Designing a nanobody against Flammeovirga arsenate reductase

The target is an arsenate reductase from Flammeovirga, or possibly one domain of it. Its binding site spans helices and loops that present a mixture of aromatic, aliphatic and charged side chains.

Target sequence: MSLSITKRPVILYDSSCPKQSKFAKDVNLKIADLREIEVNACPISERLLVGILEKMRVKPSSVLINEKSPWYRCFSDDFNEMNDVVLVRTLVDFPSLLKTPIVILDEQVFVDPKEEYLPVEELAY

Starting nanobody sequence: QVQLVESGGGLVQPGRSLRLSCAASGYTVGSYGMAWYRQAPGKQRELVASIASYGRTFYADSVKGRFTISRDNGKNTVYLQMNSLKPEDTAVYYCNVNDSDYWGQGTQVTVSS

Structure prediction before any mutation:
């Protein structure tokens, strides 16, 4: 049984970063009904983070970790030992640790993608 | 609406102690990560201490062993106990919740002989 991450396309991004804000605008022009989530403005949903982890289960958790976060060295020795529950709570507590932008489209998770690699034509049909 | 109010700063001599308080509204202390930052004149704001929602703490090397972060969920308040204060600890101290963009006015700590 496959669980849906979201009903709508989603972008998670850091709106304090001009590059990410521009990316979010560009993606919004190509993807109808895009839900924008500013990770720097409101707590990230635990349910959403769990869904992202489930879709990326076979990949190292480091794919989701922003090594440029001021919090990275506070936790860097621990990420390999964290279970998913602690990892989710850590990302909720310190959202700059989450690598952004993240696009969720058609039950696929794209971490820090280039715009041209998004499968936007799948929504048109 | 999130509001964070720092207090407890002051002018003290080197070697003395101060306890800073951060009263929060609009967030429940203990439900999210909390941190203390400081900013000295002409410098960038720097992380001093943090406490995760699950209780893990972190301290900057410059304050490790001298400062202690703690929280009282019943008072919805986070504390920074600062012992053995040095002139280089002089700064405006800010608390922050959830690595957010919300910042209070801060509280001035001045350590001078």
């Amino acid at each position: 049984m496959s669980l849906s991450i979201t009903k709508r396309p989603v972008i998670l991004y850091d709106s304090s970063c001009p590059k990410q804000s521009k990316f979010a605008k560009d993606v919004n022009l190509k993807i109808a009904d895009l839900r924008e989530i500013e990770v720097n403005a409101c707590p990230i949903s635990e349910r959403l983070l769990v869904g992202i982890l489930e879709k990326m289960r076979v990949k190292p958790s480091s794919v989701l970790i922003n090594e440029k976060s001021p919090w990275y060295r506070c936790f860097s020795d621990d990420f390999n030992e964290m279970n998913d529950v602690v990892l989710v709570r850590t990302l909720v507590d310190f959202p700059s640790l989450l690598k952004t932008p993240i696009v969720i489209l058609d039950e696929q998770v794209f971490v820090d993608p280039k715009e041209e690699y998004l499968p936007v034509e799948e929504l048109a049909y | 609406q999130v509001q964070l109010v720092e207090s407890g700063g002051g002018l003290v001599q080197p070697g003395r102690s101060l306890r800073l308080s951060c009263a929060a509204s609009g967030y429940t202390v203990g439900s999210y990560g909390m941190a203390w930052y400081r900013q000295a004149p002409g410098k960038q704001r720097e992380l001093v201490a943090s406490i995760a929602s699950y209780g893990r703490t972190f301290y900057a090397d410059s304050v490790k062993g001298r400062f202690t972060i703690s929280r009282d969920n019943g008072k919805n308040t986070v504390y920074l106990q600062m012992n053995s204060l040095k002139p280089e600890d002089t700064a405006v101290y800010y608390c922050n919740v959830n690595d957010s963009d919300y910042w209070g006015q801060g509280t001035q700590v001045t350590v001078s002989s």

Numbering runs sequentially along each chain, without an antibody scheme. The binder's CDR1 meets target P43, R89, V92 and D93, its CDR2 reaches from target W71, C74 and D78 across to R89 and D93, and its CDR3 lies along target V92 to S96. Each variant makes substitutions in the parent, the best binder so far. All structures here are modeled, so read every binding effect as a prediction rather than a measurement.

Problem: What is the impact of R56W with D99S on binding strength?

Solution: Predicted binding strength falls sharply, and the parent stays. Binder R56 forms a salt bridge with target D78 and a hydrogen bond to the backbone of target C74, while binder D99 hydrogen-bonds to target W71 and S96. The variant cannot be placed reliably on the target. Losing either set of polar contacts could be responsible.

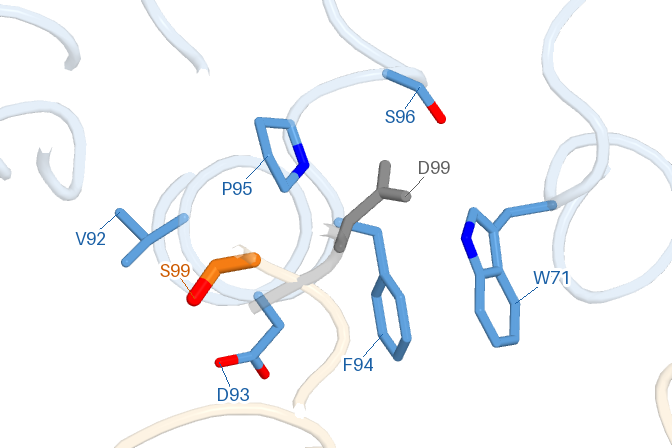
D99S is shown with target W71, F94, P95 and S96, with the old side chain gray, the new one orange and target residues blue. Dashes in these pictures mark polar contacts in a single prediction; a bond that most other predictions lack is treated as absent in the text.

Problem: How would you characterise the binding outcome of Y32L?

Solution: Predicted binding is essentially unchanged, so the parent keeps Y32. This CDR1 tyrosine rests against target P43 and V92, whereas leucine reaches only P43. The valine contact appears dispensable.

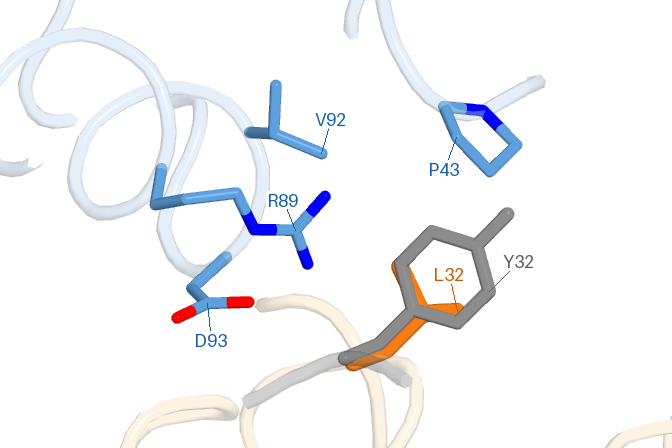
Y32L is shown with target P43, R89, V92 and D93.

Problem: Is binding worse or better with S31T and F58L?

Solution: It is predicted to be worse, and neither is kept. Binder position 31 retains its backbone hydrogen bond to target R89. In CDR2, leucine touches target W71 and F75 as well as the C74 that phenylalanine meets, while binder D99 stops packing against target W71. Touching more residues need not mean a better fit, though the two substitutions cannot be judged separately here.

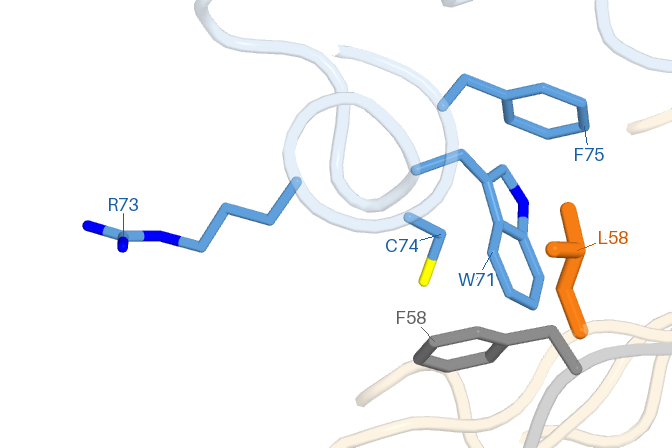
F58L is shown with target W71, R73, C74 and F75.

Problem: How would Y27R with S31E change the binder's engagement with the target?

Solution: The pair strengthens predicted engagement, and this variant becomes the parent. In CDR1, arginine lies against target P43 as tyrosine does, and glutamate preserves the backbone hydrogen bond to target R89. These unchanged contacts do not explain the gain. A negative charge near target R89 might help, but neither substitution can take sole credit.

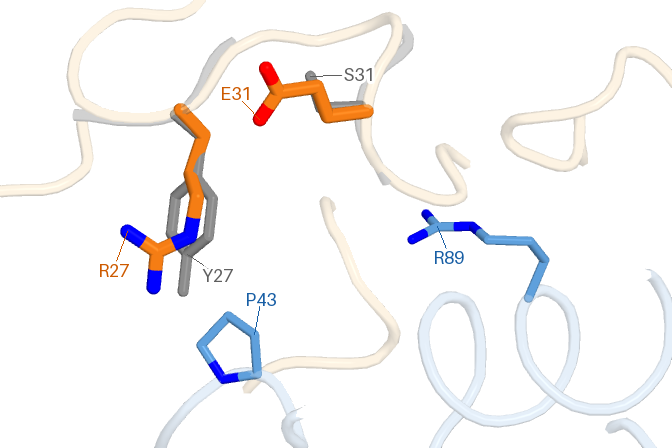
S31E and Y27R are shown with target P43 and R89.

Problem: What is your verdict on D101P: tighter, looser, or the same binding?

Solution: About the same in the model, so D101 stays. This CDR3 aspartate only grazes target N40 in the parent, and proline settles against it. Meanwhile, binder N98 trades its hydrogen bonds to the backbone of target V92 and D93 for packing against D93. The gains and losses may cancel.

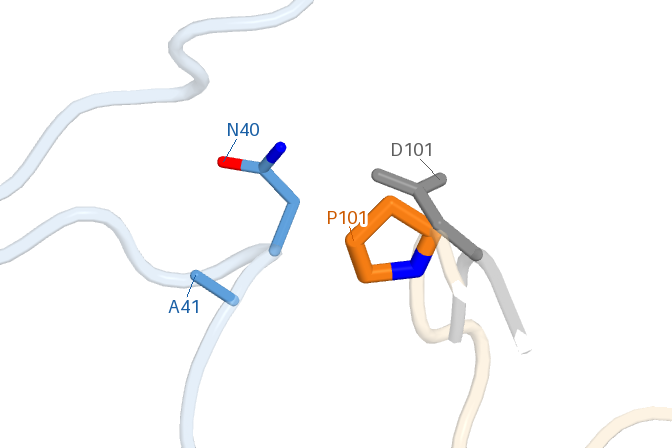
D101P is shown with target N40 and A41.

Problem: What does Y32N do to binding strength?

Solution: Computed binding strength is largely unaffected, and the parent is retained. The binder's tyrosine leans on target P43, while the smaller asparagine merely brushes target P43, R89 and D93. Binder N98 also loses its bond to the backbone of target D93. As with leucine, this parent seems to manage without a ring at position 32.

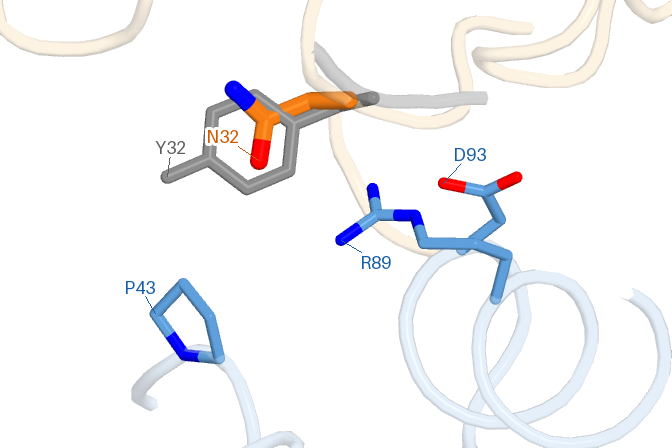
Y32N is shown with target P43, R89 and D93.

Problem: What binding outcome follows from F58V?

Solution: Binding is predicted to be impaired, so F58 remains. Both side chains touch target C74, and binder S50 even gains contact with target F94, so no lost contact accounts for the decline. Together with the earlier leucine variant, this suggests that a broad aromatic ring suits this helical patch better than a smaller aliphatic group.

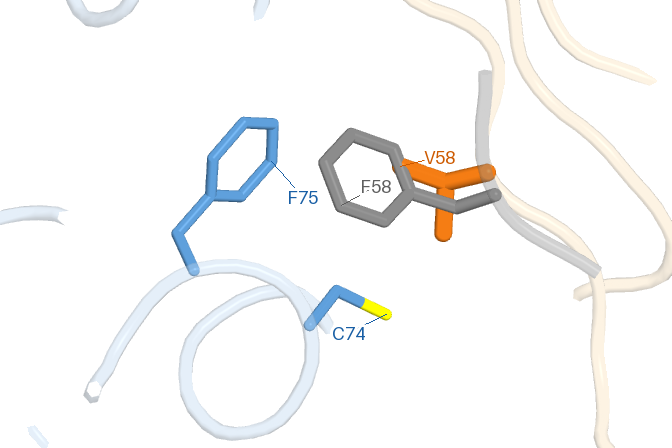
F58V is shown with target C74 and F75.

Problem: Does D99E make binding worse or better?

Solution: Neither, by prediction, and the parent keeps D99. Glutamate preserves this CDR3 residue's hydrogen bonds to target W71 and S96 and its packing against target W71, F94 and P95. Binder N98 again exchanges its bonds to the target backbone for packing. The site seems to accommodate a longer side chain that still supplies a carboxylate.

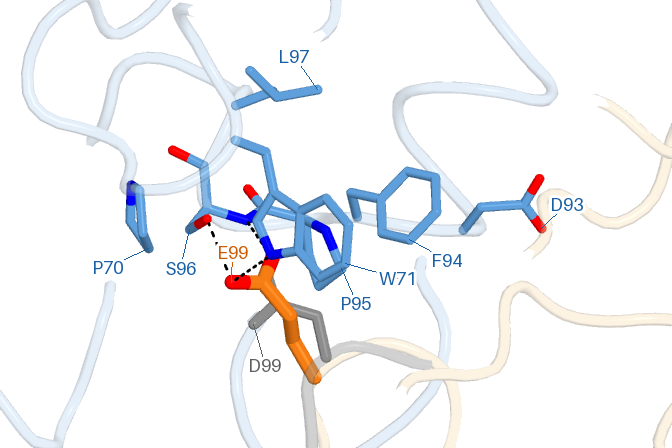
D99E is shown with target W71, F94, P95 and S96.

Problem: How would Y102N alter engagement with the target?

Solution: It leaves modeled engagement about the same and is not carried forward. This CDR3 tyrosine only skims target A41, and asparagine makes no lasting contact. There is probably little to lose at this edge of the interface.

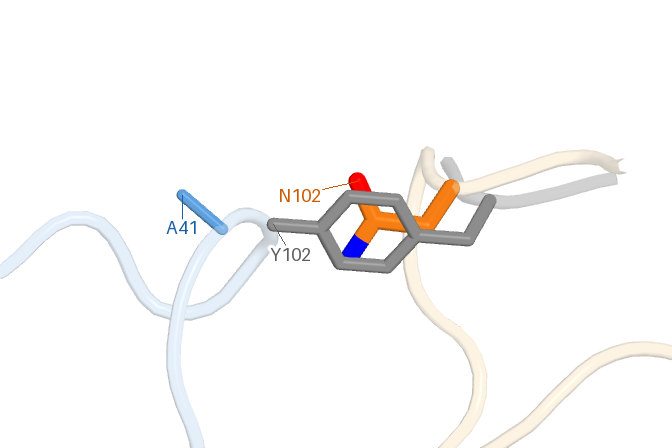
Y102N is shown with target A41.

Problem: Is binding tighter, looser, or the same with S50Y?

Solution: It is predicted to be far looser, and the parent stands. The small CDR2 serine sits directly against target W71, and with tyrosine no dependable binding arrangement emerges. A likely reason is that the bulky ring has no room beside the target's tryptophan.

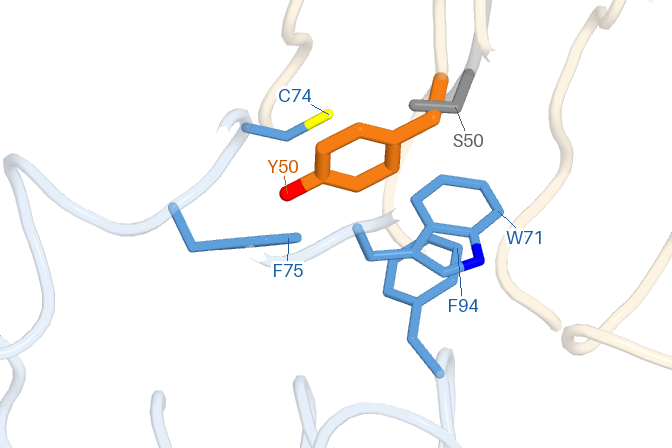
S50Y is shown with target W71, C74, F75 and F94.

Problem: What impact does M34A have on binding strength?

Solution: Predicted binding strength increases, and A34 joins R27 and E31 in the new parent. The CDR1 methionine has no consistent target contact, and alanine scarcely reaches target F94, so direct contacts explain little. This position usually points into the nanobody's core, and a smaller side chain may let the neighboring loop settle differently.

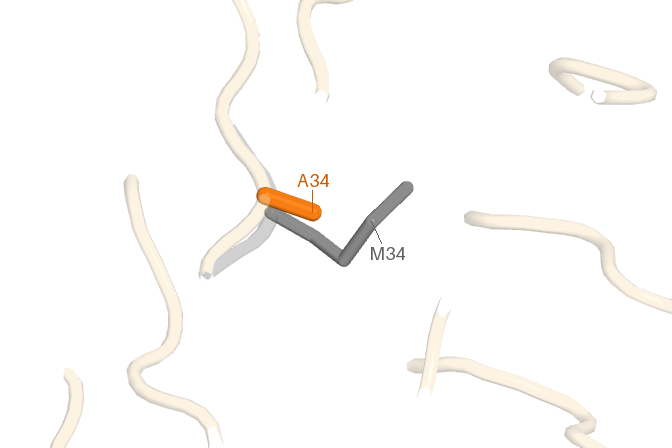
M34A is shown with no target residue close enough to be drawn.

Problem: How would you describe the binding outcome of N98D with D99S?

Solution: Predicted binding is severely impaired, and both are discarded. In the parent's CDR3, N98 hydrogen-bonds to the backbone of target V92 and D93, and D99 to target W71 and S96. The variant finds no trustworthy placement. Aspartate at 98 would remove a hydrogen-bond donor and bring negative charge near target D93. However, D99S also appears in the earlier poorly placed pair, so either substitution could be at fault.

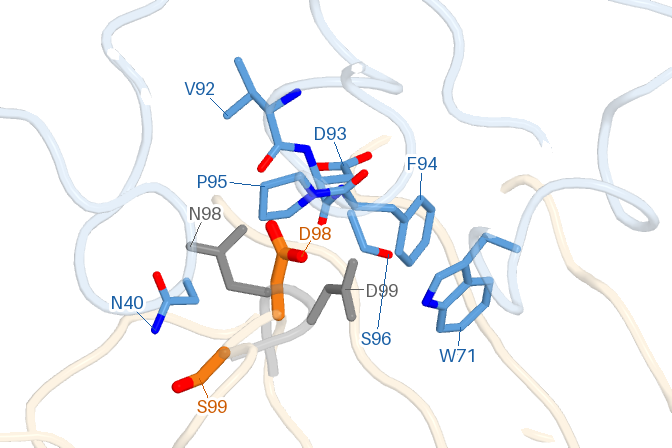
N98D and D99S are laid onto the parent's pose, with target N40, W71 and V92 to S96.

Problem: Is binding to the target worse or better with R27L and Y32N?

Solution: Far worse, the model predicts, so the parent is unchanged. Leucine keeps arginine's contact with target P43, but asparagine gives up tyrosine's packing against target P43 and V92. Binder N98 loses its bonds to the target backbone, though that also happens in neutral variants. Since Y32N alone is tolerated in an earlier parent, the cost may come from losing binder R27 or from combining several CDR1 changes.

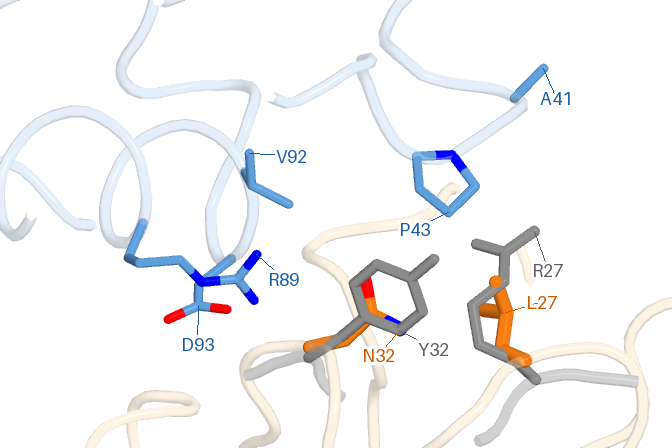
Y32N and R27L are shown with target A41, P43, R89, V92 and D93.

Problem: How would S53G change the binder's engagement?

Solution: It greatly weakens predicted engagement, and S53 stays. This CDR2 serine hydrogen-bonds to target R89 and D93 through its hydroxyl, and to D93 through its backbone too. The glycine variant yields no convincing complex. Removing the hydroxyl, and perhaps loosening the loop, plausibly takes away an anchor.

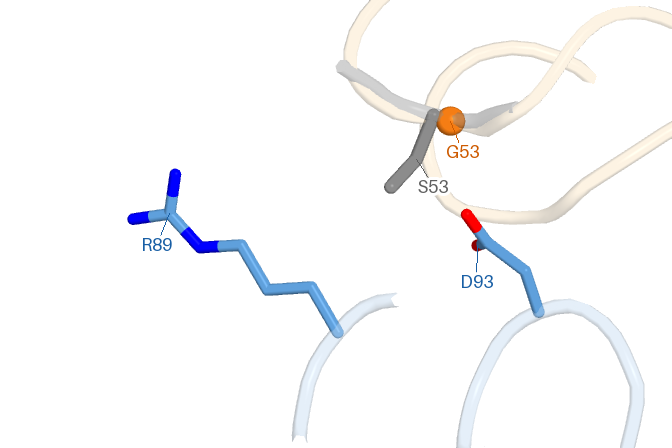
S53G is shown with target R89 and D93.

Problem: What is the verdict on S50G: tighter, looser, or the same?

Solution: Binding is predicted to be tighter, and the variant becomes the parent. Glycine has much less contact with target W71 than serine does, but binder framework residue Y37 now hydrogen-bonds to that tryptophan in place of binder D99, and binder F58 packs against it. Removing the side chain appears to let the target's ring settle among these aromatic neighbors, which also fits the poor result with tyrosine.

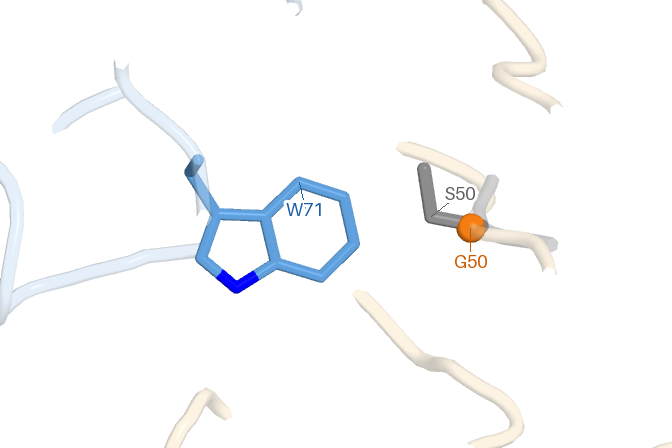
S50G is shown with target W71.

Problem: How does S53N affect binding strength?

Solution: Expected binding strength decreases, so the parent keeps serine. Asparagine retains the backbone bond to target D93 and rests against target R89, but serine's side-chain hydrogen bonds to both disappear. Binder R56 also loses contact with target F75. Polarity alone seems insufficient, perhaps because the longer amide cannot match the hydroxyl's geometry.

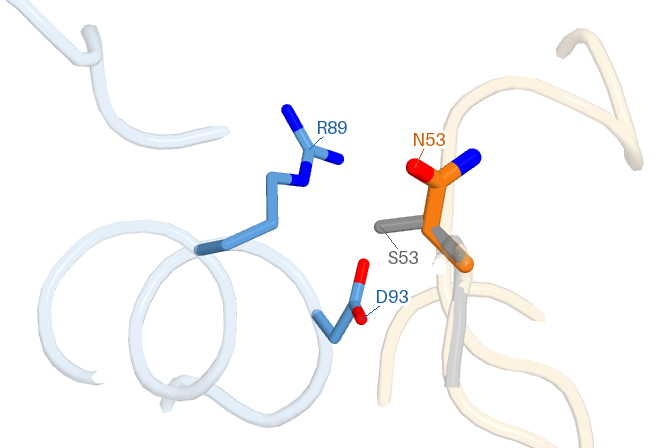
S53N is shown with target R89 and D93.

Problem: What is the binding outcome of S53G in the parent that carries G50?

Solution: Predicted binding is impaired, and the parent is retained. Glycine keeps the backbone bond to target D93 but lacks the hydroxyl's bonds to target R89 and D93. Binder R56 also loses its hold on target C74 and F75. The penalty is smaller than in the earlier parent, yet it again points to the serine hydroxyl.

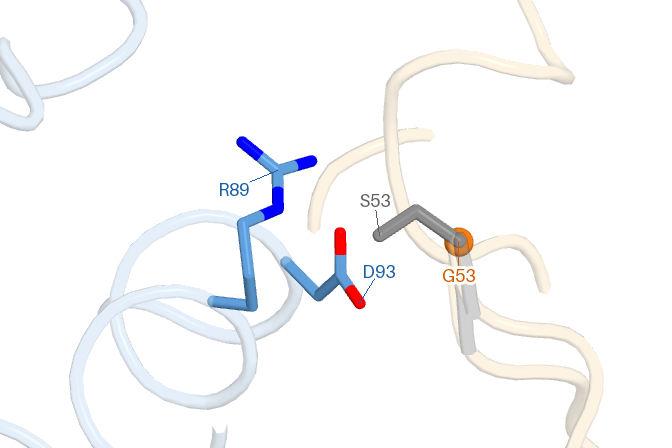
S53G is shown beside target R89 and D93.

The best design overall carries Y27R, S31E, M34A and S50G. It is predicted to bind far better than the starting nanobody, and its interface is modeled with confidence.

Final nanobody sequence: QVQLVESGGGLVQPGRSLRLSCAASGRTVGEYGAAWYRQAPGKQRELVAGIASYGRTFYADSVKGRFTISRDNGKNTVYLQMNSLKPEDTAVYYCNVNDSDYWGQGTQVTVSS

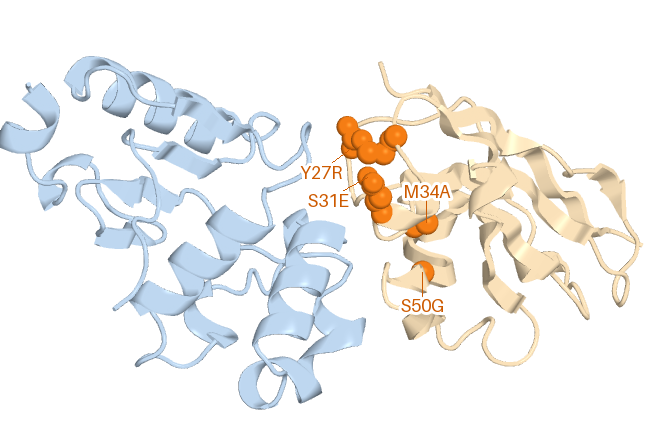
The whole final complex is shown with the target pale blue, the binder pale orange and the side chains that differ from the start as orange spheres.

The predictions favor a binder that makes room for target W71 and surrounds it with nonpolar and aromatic groups. That means glycine at binder position 50, with A35, Y37, L47 and F58 around the target's ring. They also favor well-placed polar contacts: serine at binder position 53 for target R89 and D93, and an acidic side chain at 99 for target S96. Binder R56, paired with target D78, and binder N98 are sensible to retain, although neither is tested alone and the acid at 99 is removed only in pairs.

In CDR1, the predictions favor alanine at 34 and the combination of R27 and E31, with R27 hydrogen-bonding to the backbone of target A41 in the final model. Binder positions 32, 101 and 102 tolerate the single substitutions tried. The changes to avoid are bulk at 50, glycine or asparagine at 53, a small aliphatic side chain at 58, D99S paired with R56W or N98D, and R27L combined with Y32N.